The target is a flavin reductase family protein from Actinomycetes.

Target sequence: MTVVRPIIDPALLRSVAGRFPTGVTVITTTTSTGPAGFTCQSFTSLSLDPPLIAFNVSRSSDTWPLVREAGTFCVNVLAADQQDTASAFARRHTDRFAGIPYSCLLGNGSPRLSGATAWLEATVDGTYAGGDHLIVIGRVTAAIAGEREEALLFHRGAYGSTGSEAEGLRRAG

Starting nanobody, numbered sequentially rather than by an antibody scheme: EVQLVESGGGLVQAGESLRLSCAASGSNLRINFMGWYRQPPGKQREGVAAIIRVGITMYAESVKGRFAISKANAKNTVYLQMNSLRPEDTAVYYCKVVSRNGAYWGQGTQVTVSS

Predicted complex (target, then binder):
Amino acid sequence: MTVVRPIIDPALLRSVAGRFPTGVTVITTTTSTGPAGFTCQSFTSLSLDPPLIAFNVSRSSDTWPLVREAGTFCVNVLAADQQDTASAFARRHTDRFAGIPYSCLLGNGSPRLSGATAWLEATVDGTYAGGDHLIVIGRVTAAIAGEREEALLFHRGAYGSTGSEAEGLRRAG
Amino acid sequence: EVQLVESGGGLVQAGESLRLSCAASGSNLRINFMGWYRQPPGKQREGVAAIIRVGITMYAESVKGRFAISKANAKNTVYLQMNSLRPEDTAVYYCKVVSRNGAYWGQGTQVTVSS
């Protein structure tokens, strides 16, 4: 029997790719048994016209099938002080919504988690294979800025946050 | 592209009932959310009731027990049964539909409840 050796070790890939900092989101939806959601750091904007976003979800996700069935979801862009929310929606087999305020009537029926820096409401537009993940394309139906300006970050396996709104960013062009 | 036709508004006395309907049409229509919103005179638009594709209904607290939302999937039509109407229910009522391709609003129907 020939042993097949991986060219890229999964732990190495995770470590190196984690040097790219990301924001942190929670993807929420409403199911027949109540609200559902999961923490997602792979959110990205994709297209302005049509208005598209994307995220990657593990094929083993217990929550993605619920989002697919609902057809609608909300991307909750977490604020700097929402690390505990990020952790709650990353844990399995718990009541992820316990103690987390949200509302559903605004928009498409998906929970908008209170205190987020932004909300993007979307419908599932399509999915594509990506190895042990799916690439999910969402079509944005509403985009709302929250009052919290500072965002939660994920970098090198740890949570961080943006600095003051005066730090570092310049308009392109 | 989705087109919405709202009907059923009018003038009624307090305690009476009205039934609003909103029919959605368009090619390749897949509706994930249908809802009713209202804008009372001089106030901001507020959510009233909604139904999502998996069949869950949602209601504003002020209308629970008096209003009932339902849909006829074969007709892509959502209904709002409004019972025990009060003067504070006076508003322009708007249908909202979220399909795969976007969110769409009806042009609104007036409901006036006199005391």
């Amino acid at each position: 029997m020939t042993v097949v050796r991986p060219i890229i070790d999964p732990a190495l890939l995770r470590s190196v790719a984690g040097r790219f900092p990301t924001g942190v989101t929670v993807i929420t939806t409403t199911t027949s048994t109540g609200p559902a959601g999961f923490t997602c750091q792979s959110f990205t904007s994709l297209s302005l016209d049509p208005p598209l976003i994307a995220f990657n979800v593990s094929r083993s996700s217990d929550t993605w099938p619920l989002v697919r069935e609902a057809g609608t979801f909300c991307v909750n862009v977490l604020a700097a002080d929402q690390q505990d929310t990020a952790s709650a929606f990353a844990r399995r087999h718990t009541d992820r919504f316990a103690g987390i305020p949200y509302s559903c009537l605004l928009g498409n029926g998906s929970p908008r988690l209170s205190g987020a820096t932004a909300w993007l409401e979307a419908t599932v537009d399509g999915t594509y294979a990506g190895g042990d993940h799916l690439i999910v394309i969402g079509r944005v139906t509403a985009a709302i800025a929250g009052e919290r300006e500072e965002a939660l970050l994920f970098h090198r396996g740890a949570y961080g946050s943006t600095g003051s709104e005066a730090e570092g960013l310049r308009r392109a062009g | 592209e989705v087109q919405l036709v709202e009907s059923g508004g009018g003038l009624v006395q307090a305690g009476e009932s009205l039934r609003l309907s909103c029919a959605a049409s368009g090619s390749n229509l897949r509706i994930n959310f249908m809802g009713w919103y209202r804008q009372p005179p001089g106030k901001q638009r507020e959510g009233v009731a909604a139904i999502i594709r998996v069949g869950i209904t949602m209601y504003a607290e002020s209308v629970k027990g008096r209003f009932a939302i339902s849909k006829a999937n074969a007709k892509n039509t959502v209904y709002l049964q409004m019972n025990s109407l009060r003067p504070e229910d006076t508003a322009v009522y708007y249908c909202k539909v979220v399909s795969r391709n976007g969110a769409y609003w009806g042009q609104g129907t007036q409901v006036t409840v006199s005391s």

Every structure and binding outcome here came from computation, and none was measured.

The first round put methionine in place of Arg53, in the nanobody's CDR2. The variant's predicted interaction lost a great deal of strength against the incumbent, which was the starting design. Arg53 had hydrogen-bonded to the backbone of the target's helical residues Arg68 and Glu69, whereas the variant could not be placed on the target with confidence. Methionine is long and flexible like arginine, but its side chain cannot donate hydrogen bonds, so length alone was probably not enough.

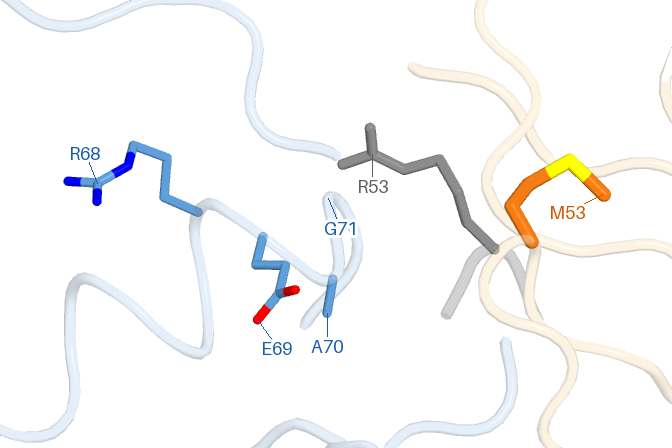
Methionine in place of Arg53, overlaid on the earlier pose near target residues Arg68 to Gly71, with the old side chain gray, the new one orange and the target's residues blue. In every panel, a dashed line is a polar contact in that particular model; some don't hold up in repeat predictions, and the text doesn't count them.

Round two combined valine in place of Arg53 with leucine in place of Gly102, in CDR3. The pair appeared highly unfavorable to predicted binding, and no reliable pose emerged. Valine could not reproduce the arginine's hydrogen bonds, while leucine added bulk where glycine had only grazed the target's Thr141. Either mutation could have been responsible.

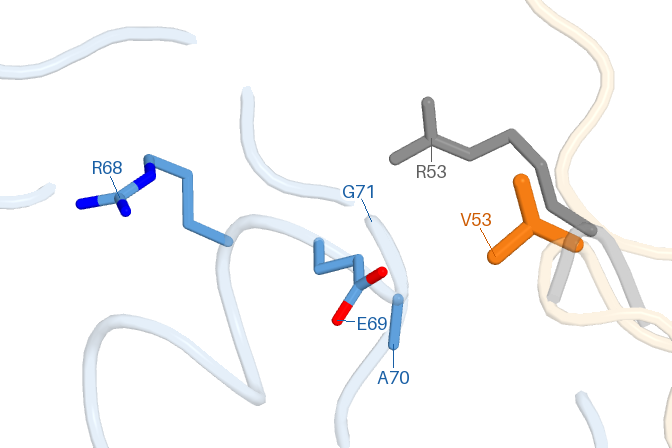
Valine in place of Arg53, overlaid on the earlier pose beside target residues Arg68 to Gly71.

Round three tried threonine in place of Ile52, in CDR2, and proline in place of Val98, in CDR3. Together they were expected to weaken binding severely. Ile52 had packed against the target's Thr30, and Val98 had lain at the edge of its Asn108, Thr123 and Thr141. Threonine made a hydrophobic contact position more polar, and proline constrained the backbone, but the variant's position was too uncertain to show which mattered.

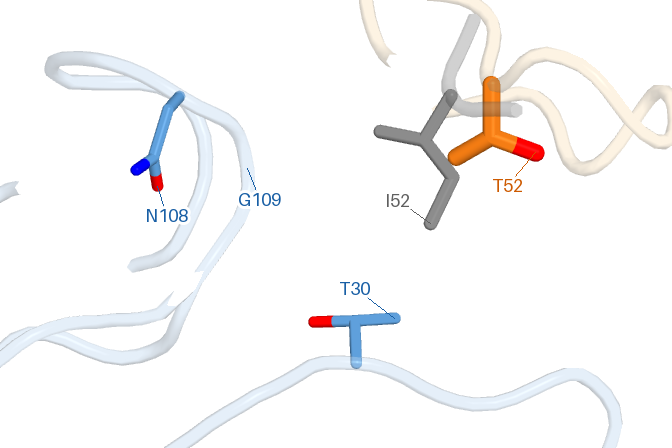
Threonine in place of Ile52, overlaid on the earlier pose with the target's Thr30, Asn108 and Gly109.

In round four, glutamate in place of Arg53 came with lysine in place of Met58, also in CDR2. The modelled interaction fell far below the incumbent's, with no dependable pose. Glutamate reversed the charge near the target's acidic Glu69. Lysine brought a charge to where methionine had nestled against the target's Thr30, Cys104, Leu105 and Gly109, a largely nonpolar surface. Both were plausible liabilities.

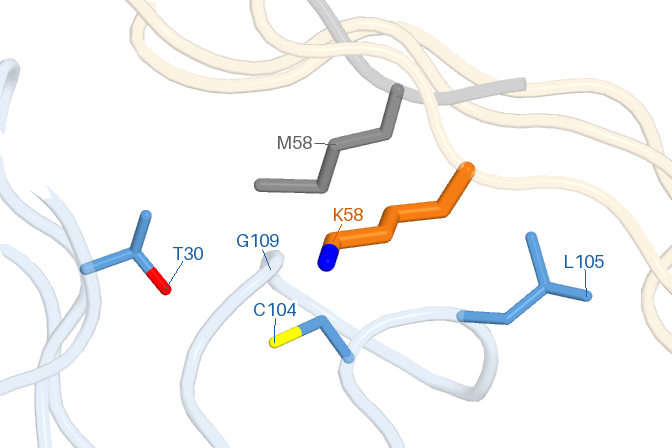
Lysine in place of Met58, with the target's Thr30, Cys104, Leu105 and Gly109.

Round five paired asparagine in place of Ile56, in CDR2, with glutamine in place of Val98. In the incumbent, these seemed very damaging to computed binding. Ile56 had rested on the target's Ser32, and the variant found no convincing placement. Both mutations traded a beta-branched side chain for a polar amide, which may have disturbed packing or local backbone shape.

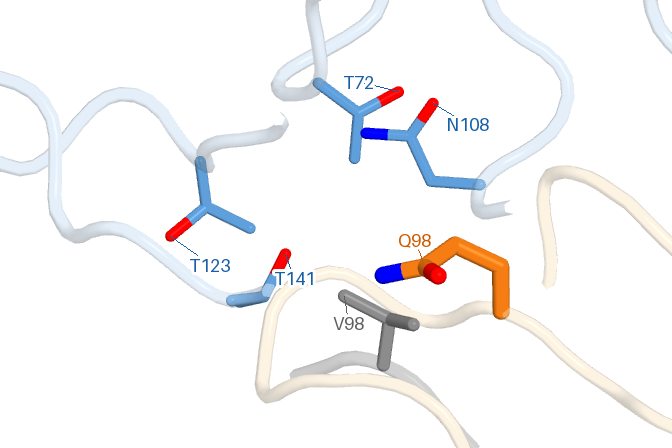
Glutamine in place of Val98, with the target's Thr72, Asn108, Thr123 and Thr141.

Round six introduced isoleucine in place of Arg53 and serine in place of Gly102. They were predicted to weaken binding sharply, and the pose was again unresolved. Like methionine and valine, isoleucine had no side-chain donor to offer the target's helix backbone. That loss could have sufficed, so little could be learned about the serine.

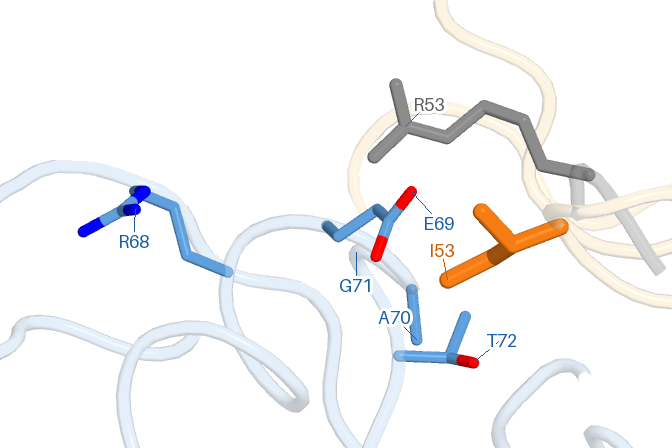
Isoleucine in place of Arg53, overlaid on the earlier pose near target residues Arg68 to Thr72.

Round seven tested leucine in place of Gly102 alone. This variant's computed interaction was much weaker than the incumbent's, and it lacked a trustworthy pose. Glycine's faint contact with the target's Thr141 did not explain so large an effect. A bulky hydrophobic side chain may have suited this part of CDR3 poorly.

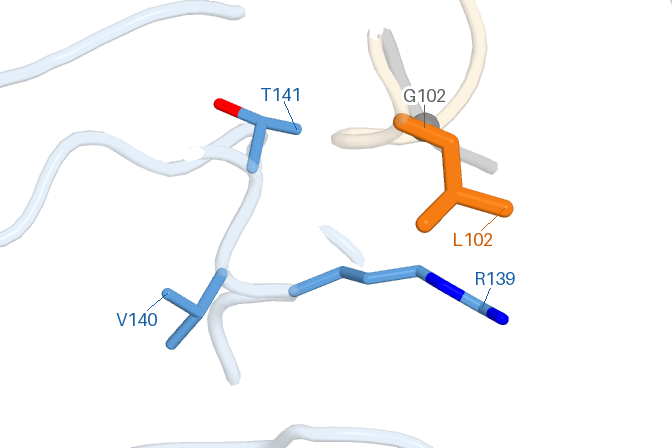
Leucine in place of Gly102, overlaid on the earlier pose beside the target's Arg139, Val140 and Thr141.

Round eight put valine in place of Ile52. It appeared favorable to predicted binding, and the variant became the incumbent. Where isoleucine had packed on the target's Thr30, valine only brushed Thr30, Asn108 and Gly109. The gains lay elsewhere: the nanobody's framework residue Tyr37 now packed on the target's Leu106, its Val54 on Ser32 and its Ile56 on Thr30, although its Arg100 stopped packing on Asp125. Removing one carbon while staying hydrophobic may have let neighboring residues settle closer.

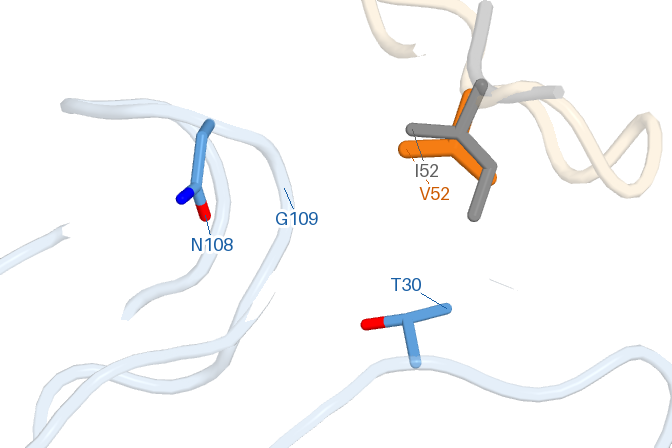
Valine in place of Ile52, with the target's Thr30, Asn108 and Gly109.

Round nine tried arginine in place of Tyr59, in CDR2. It was expected to leave binding about as it was, and it was not kept. Both side chains made only glancing contact with the target's Leu105, which probably explained the tolerance for such different chemistry. New packing between the nanobody's Val98 and the target's Asn108 brought no clear benefit.

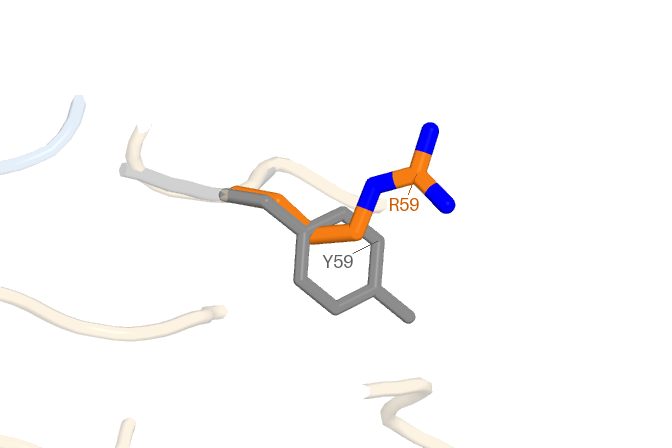
Arginine in place of Tyr59, with no target residue close enough to be drawn.

Round ten combined glutamate in place of Arg53 with lysine in place of Arg100, in CDR3. The predicted interaction lost much of the incumbent's strength, and no credible pose remained. Arg100 had hydrogen-bonded through its own backbone to the target's Thr123, and had also bonded to the backbone of Asp125. Lysine kept the charge but lacked arginine's broad array of donors. Since every replacement of Arg53 had fared badly, the lysine could not be judged separately.

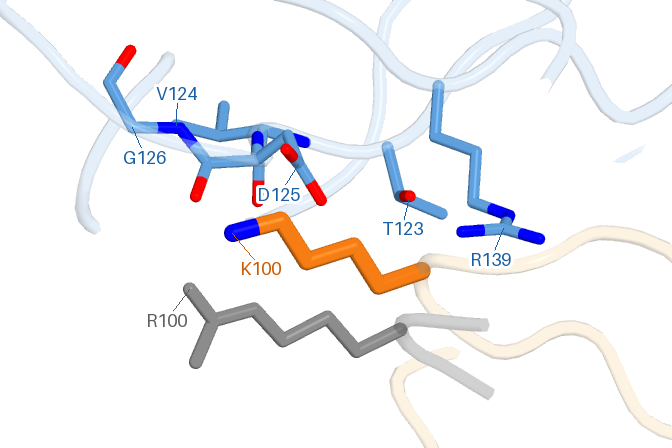
Lysine in place of Arg100, overlaid on the earlier pose with target residues Thr123 to Gly126 and Arg139.

Round eleven brought tyrosine in place of Asn32, in CDR1, and asparagine in place of Gly102. The pair seemed to favor modelled binding, and both mutations entered the incumbent. Tyrosine kept the packing on the target's Gly71 and Thr72 and extended it to Thr123, as a broad ring can across a shallow surface. Asn102 only skimmed the target's Arg139 and Thr141, but the nanobody's neighboring Asn101 began packing on Arg139. Its Tyr37 lost the packing on the target's Leu106. Neither mutation could take sole credit, though position 102 evidently did not require glycine.

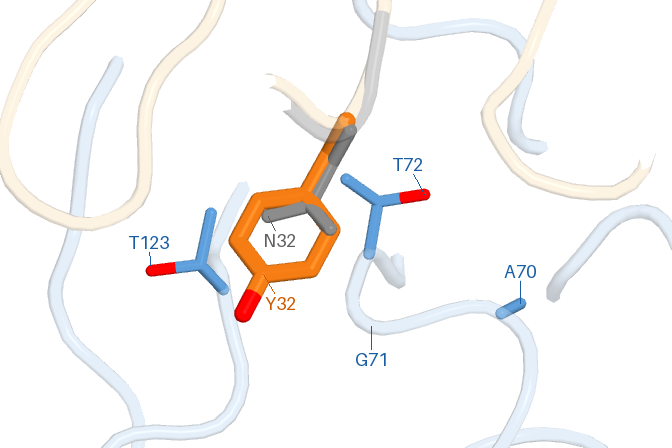
Tyrosine in place of Asn32, with the target's Ala70, Gly71, Thr72 and Thr123.

Round twelve put threonine in place of Ile56 and leucine in place of Met58. They were predicted to improve binding and were carried forward together. Threonine gave up packing on the target's Ser32, kept it on Thr30 and added a hydrogen bond to the backbone of Thr31. Unlike the asparagine tried earlier, it offered a polar group while preserving isoleucine's beta branching. Leucine let go of the target's Thr30 but still covered Cys104, Leu105 and Gly109 with a nonpolar side chain. The new hydrogen bond was a plausible source of the gain, although neither mutation was tested alone.

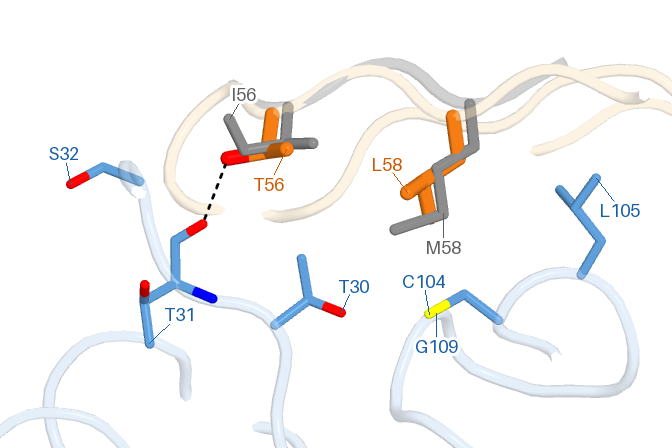
Leucine in place of Met58 and threonine in place of Ile56, with target residues Thr30 to Ser32, Cys104, Leu105 and Gly109.

Round thirteen tried serine in place of Phe33, in CDR1, with leucine in place of Ala103, in CDR3. The variant's computed interaction lost strength against the incumbent, and it was set aside. Phenylalanine had lain across the target's Gly107, Asn108 and Gly109, whereas serine hardly reached Asn108. Position 103 stayed in marginal contact with the target's Thr141. Glycines leave their backbone exposed for a flat ring to cover, so losing the ring was the likelier cause.

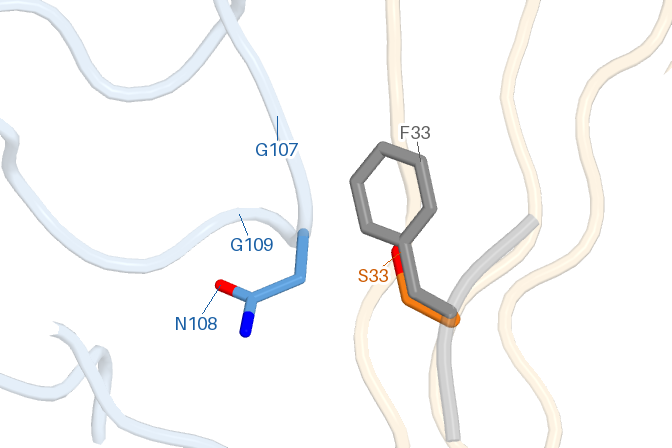
Serine in place of Phe33, with the target's Gly107, Asn108 and Gly109.

Round fourteen put aspartate in place of Asn102. It seemed inconsequential for predicted binding, and asparagine stayed. Both residues just grazed the target's Thr141, and the added charge formed no salt bridge with the nearby Arg139. Given the earlier leucine result, this position appeared more tolerant of compact polar residues than of a hydrophobic one.

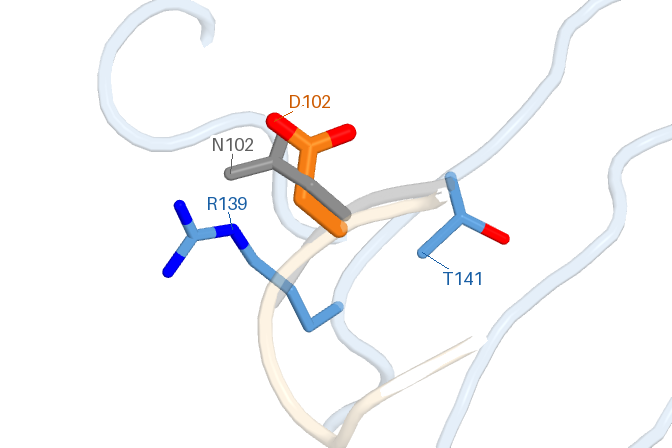
Aspartate in place of Asn102, with the target's Arg139 and Thr141.

Round fifteen combined isoleucine in place of Phe33 with arginine in place of Ser99, in CDR3. These were expected to weaken binding greatly, and the variant could not be positioned reliably. Isoleucine lacked the flat face that had covered the target's glycine-rich loop. Arginine added length and charge where serine had only lightly touched the target's Thr123 and Thr141. Either or both could have hurt.

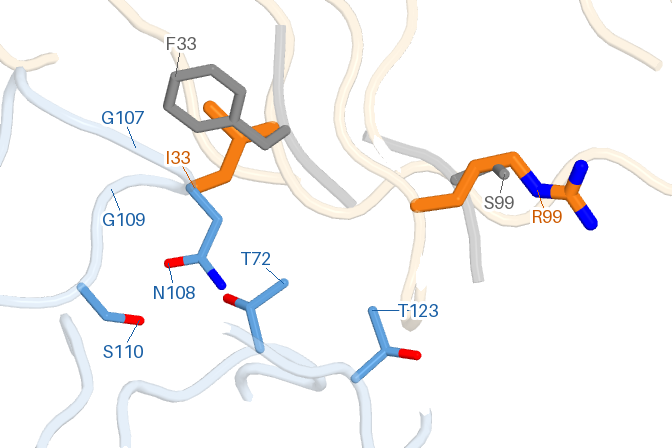
Isoleucine in place of Phe33 and arginine in place of Ser99, overlaid on the earlier pose with the target's Thr72, Gly107 to Ser110 and Thr123.

The best design overall was the incumbent from round twelve, carrying Tyr32, Val52, Thr56, Leu58 and Asn102. Its predicted binding was far better than the starting design's, and its interface was modelled with confidence.

Final sequence: EVQLVESGGGLVQAGESLRLSCAASGSNLRIYFMGWYRQPPGKQREGVAAIVRVGTTLYAESVKGRFAISKANAKNTVYLQMNSLRPEDTAVYYCKVVSRNNAYWGQGTQVTVSS

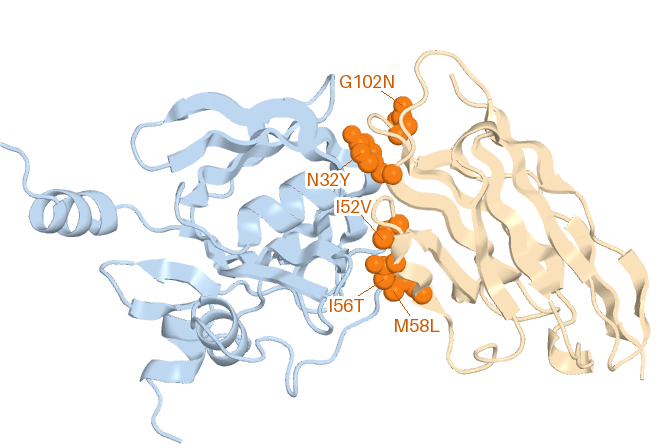
The final complex, with the target pale blue, the nanobody pale orange and the side chains that differ from the start shown as orange spheres.

The predictions favored a binder that hydrogen-bonded to this target's exposed backbone and packed closely around those bonds. Arginine at nanobody position 53 had the clearest support, and in the best design it bonded to the backbone of the target's Glu69. The nanobody's Tyr37 bonded to the backbone of Leu105 and Gly107, and its Lys96 to that of Gly107, although neither was varied. In CDR3, Arg100 engaged the target's Thr123 and Asp125, including a salt bridge to the latter, while Asn101 hydrogen-bonded to Arg139.

For packing, the predictions favored aromatic rings at nanobody positions 32 and 33, over the target's Gly71, Thr72 and Thr123 and its Gly107 to Gly109 loop respectively. They also favored a small hydrophobic residue at 52, and threonine at 56 together with leucine at 58. The nanobody's Val54 packed on the target's Thr31, Ser32 and Glu69, and its Val98 on Asn108. Position 59 tolerated arginine, and position 102 accepted asparagine or aspartate. The clearest things to avoid were losing Arg53 and placing leucine at 102. Removing the ring at 33, adding charge at 58, or replacing Val98 or Ser99 also looked risky, but that evidence came only from paired mutations.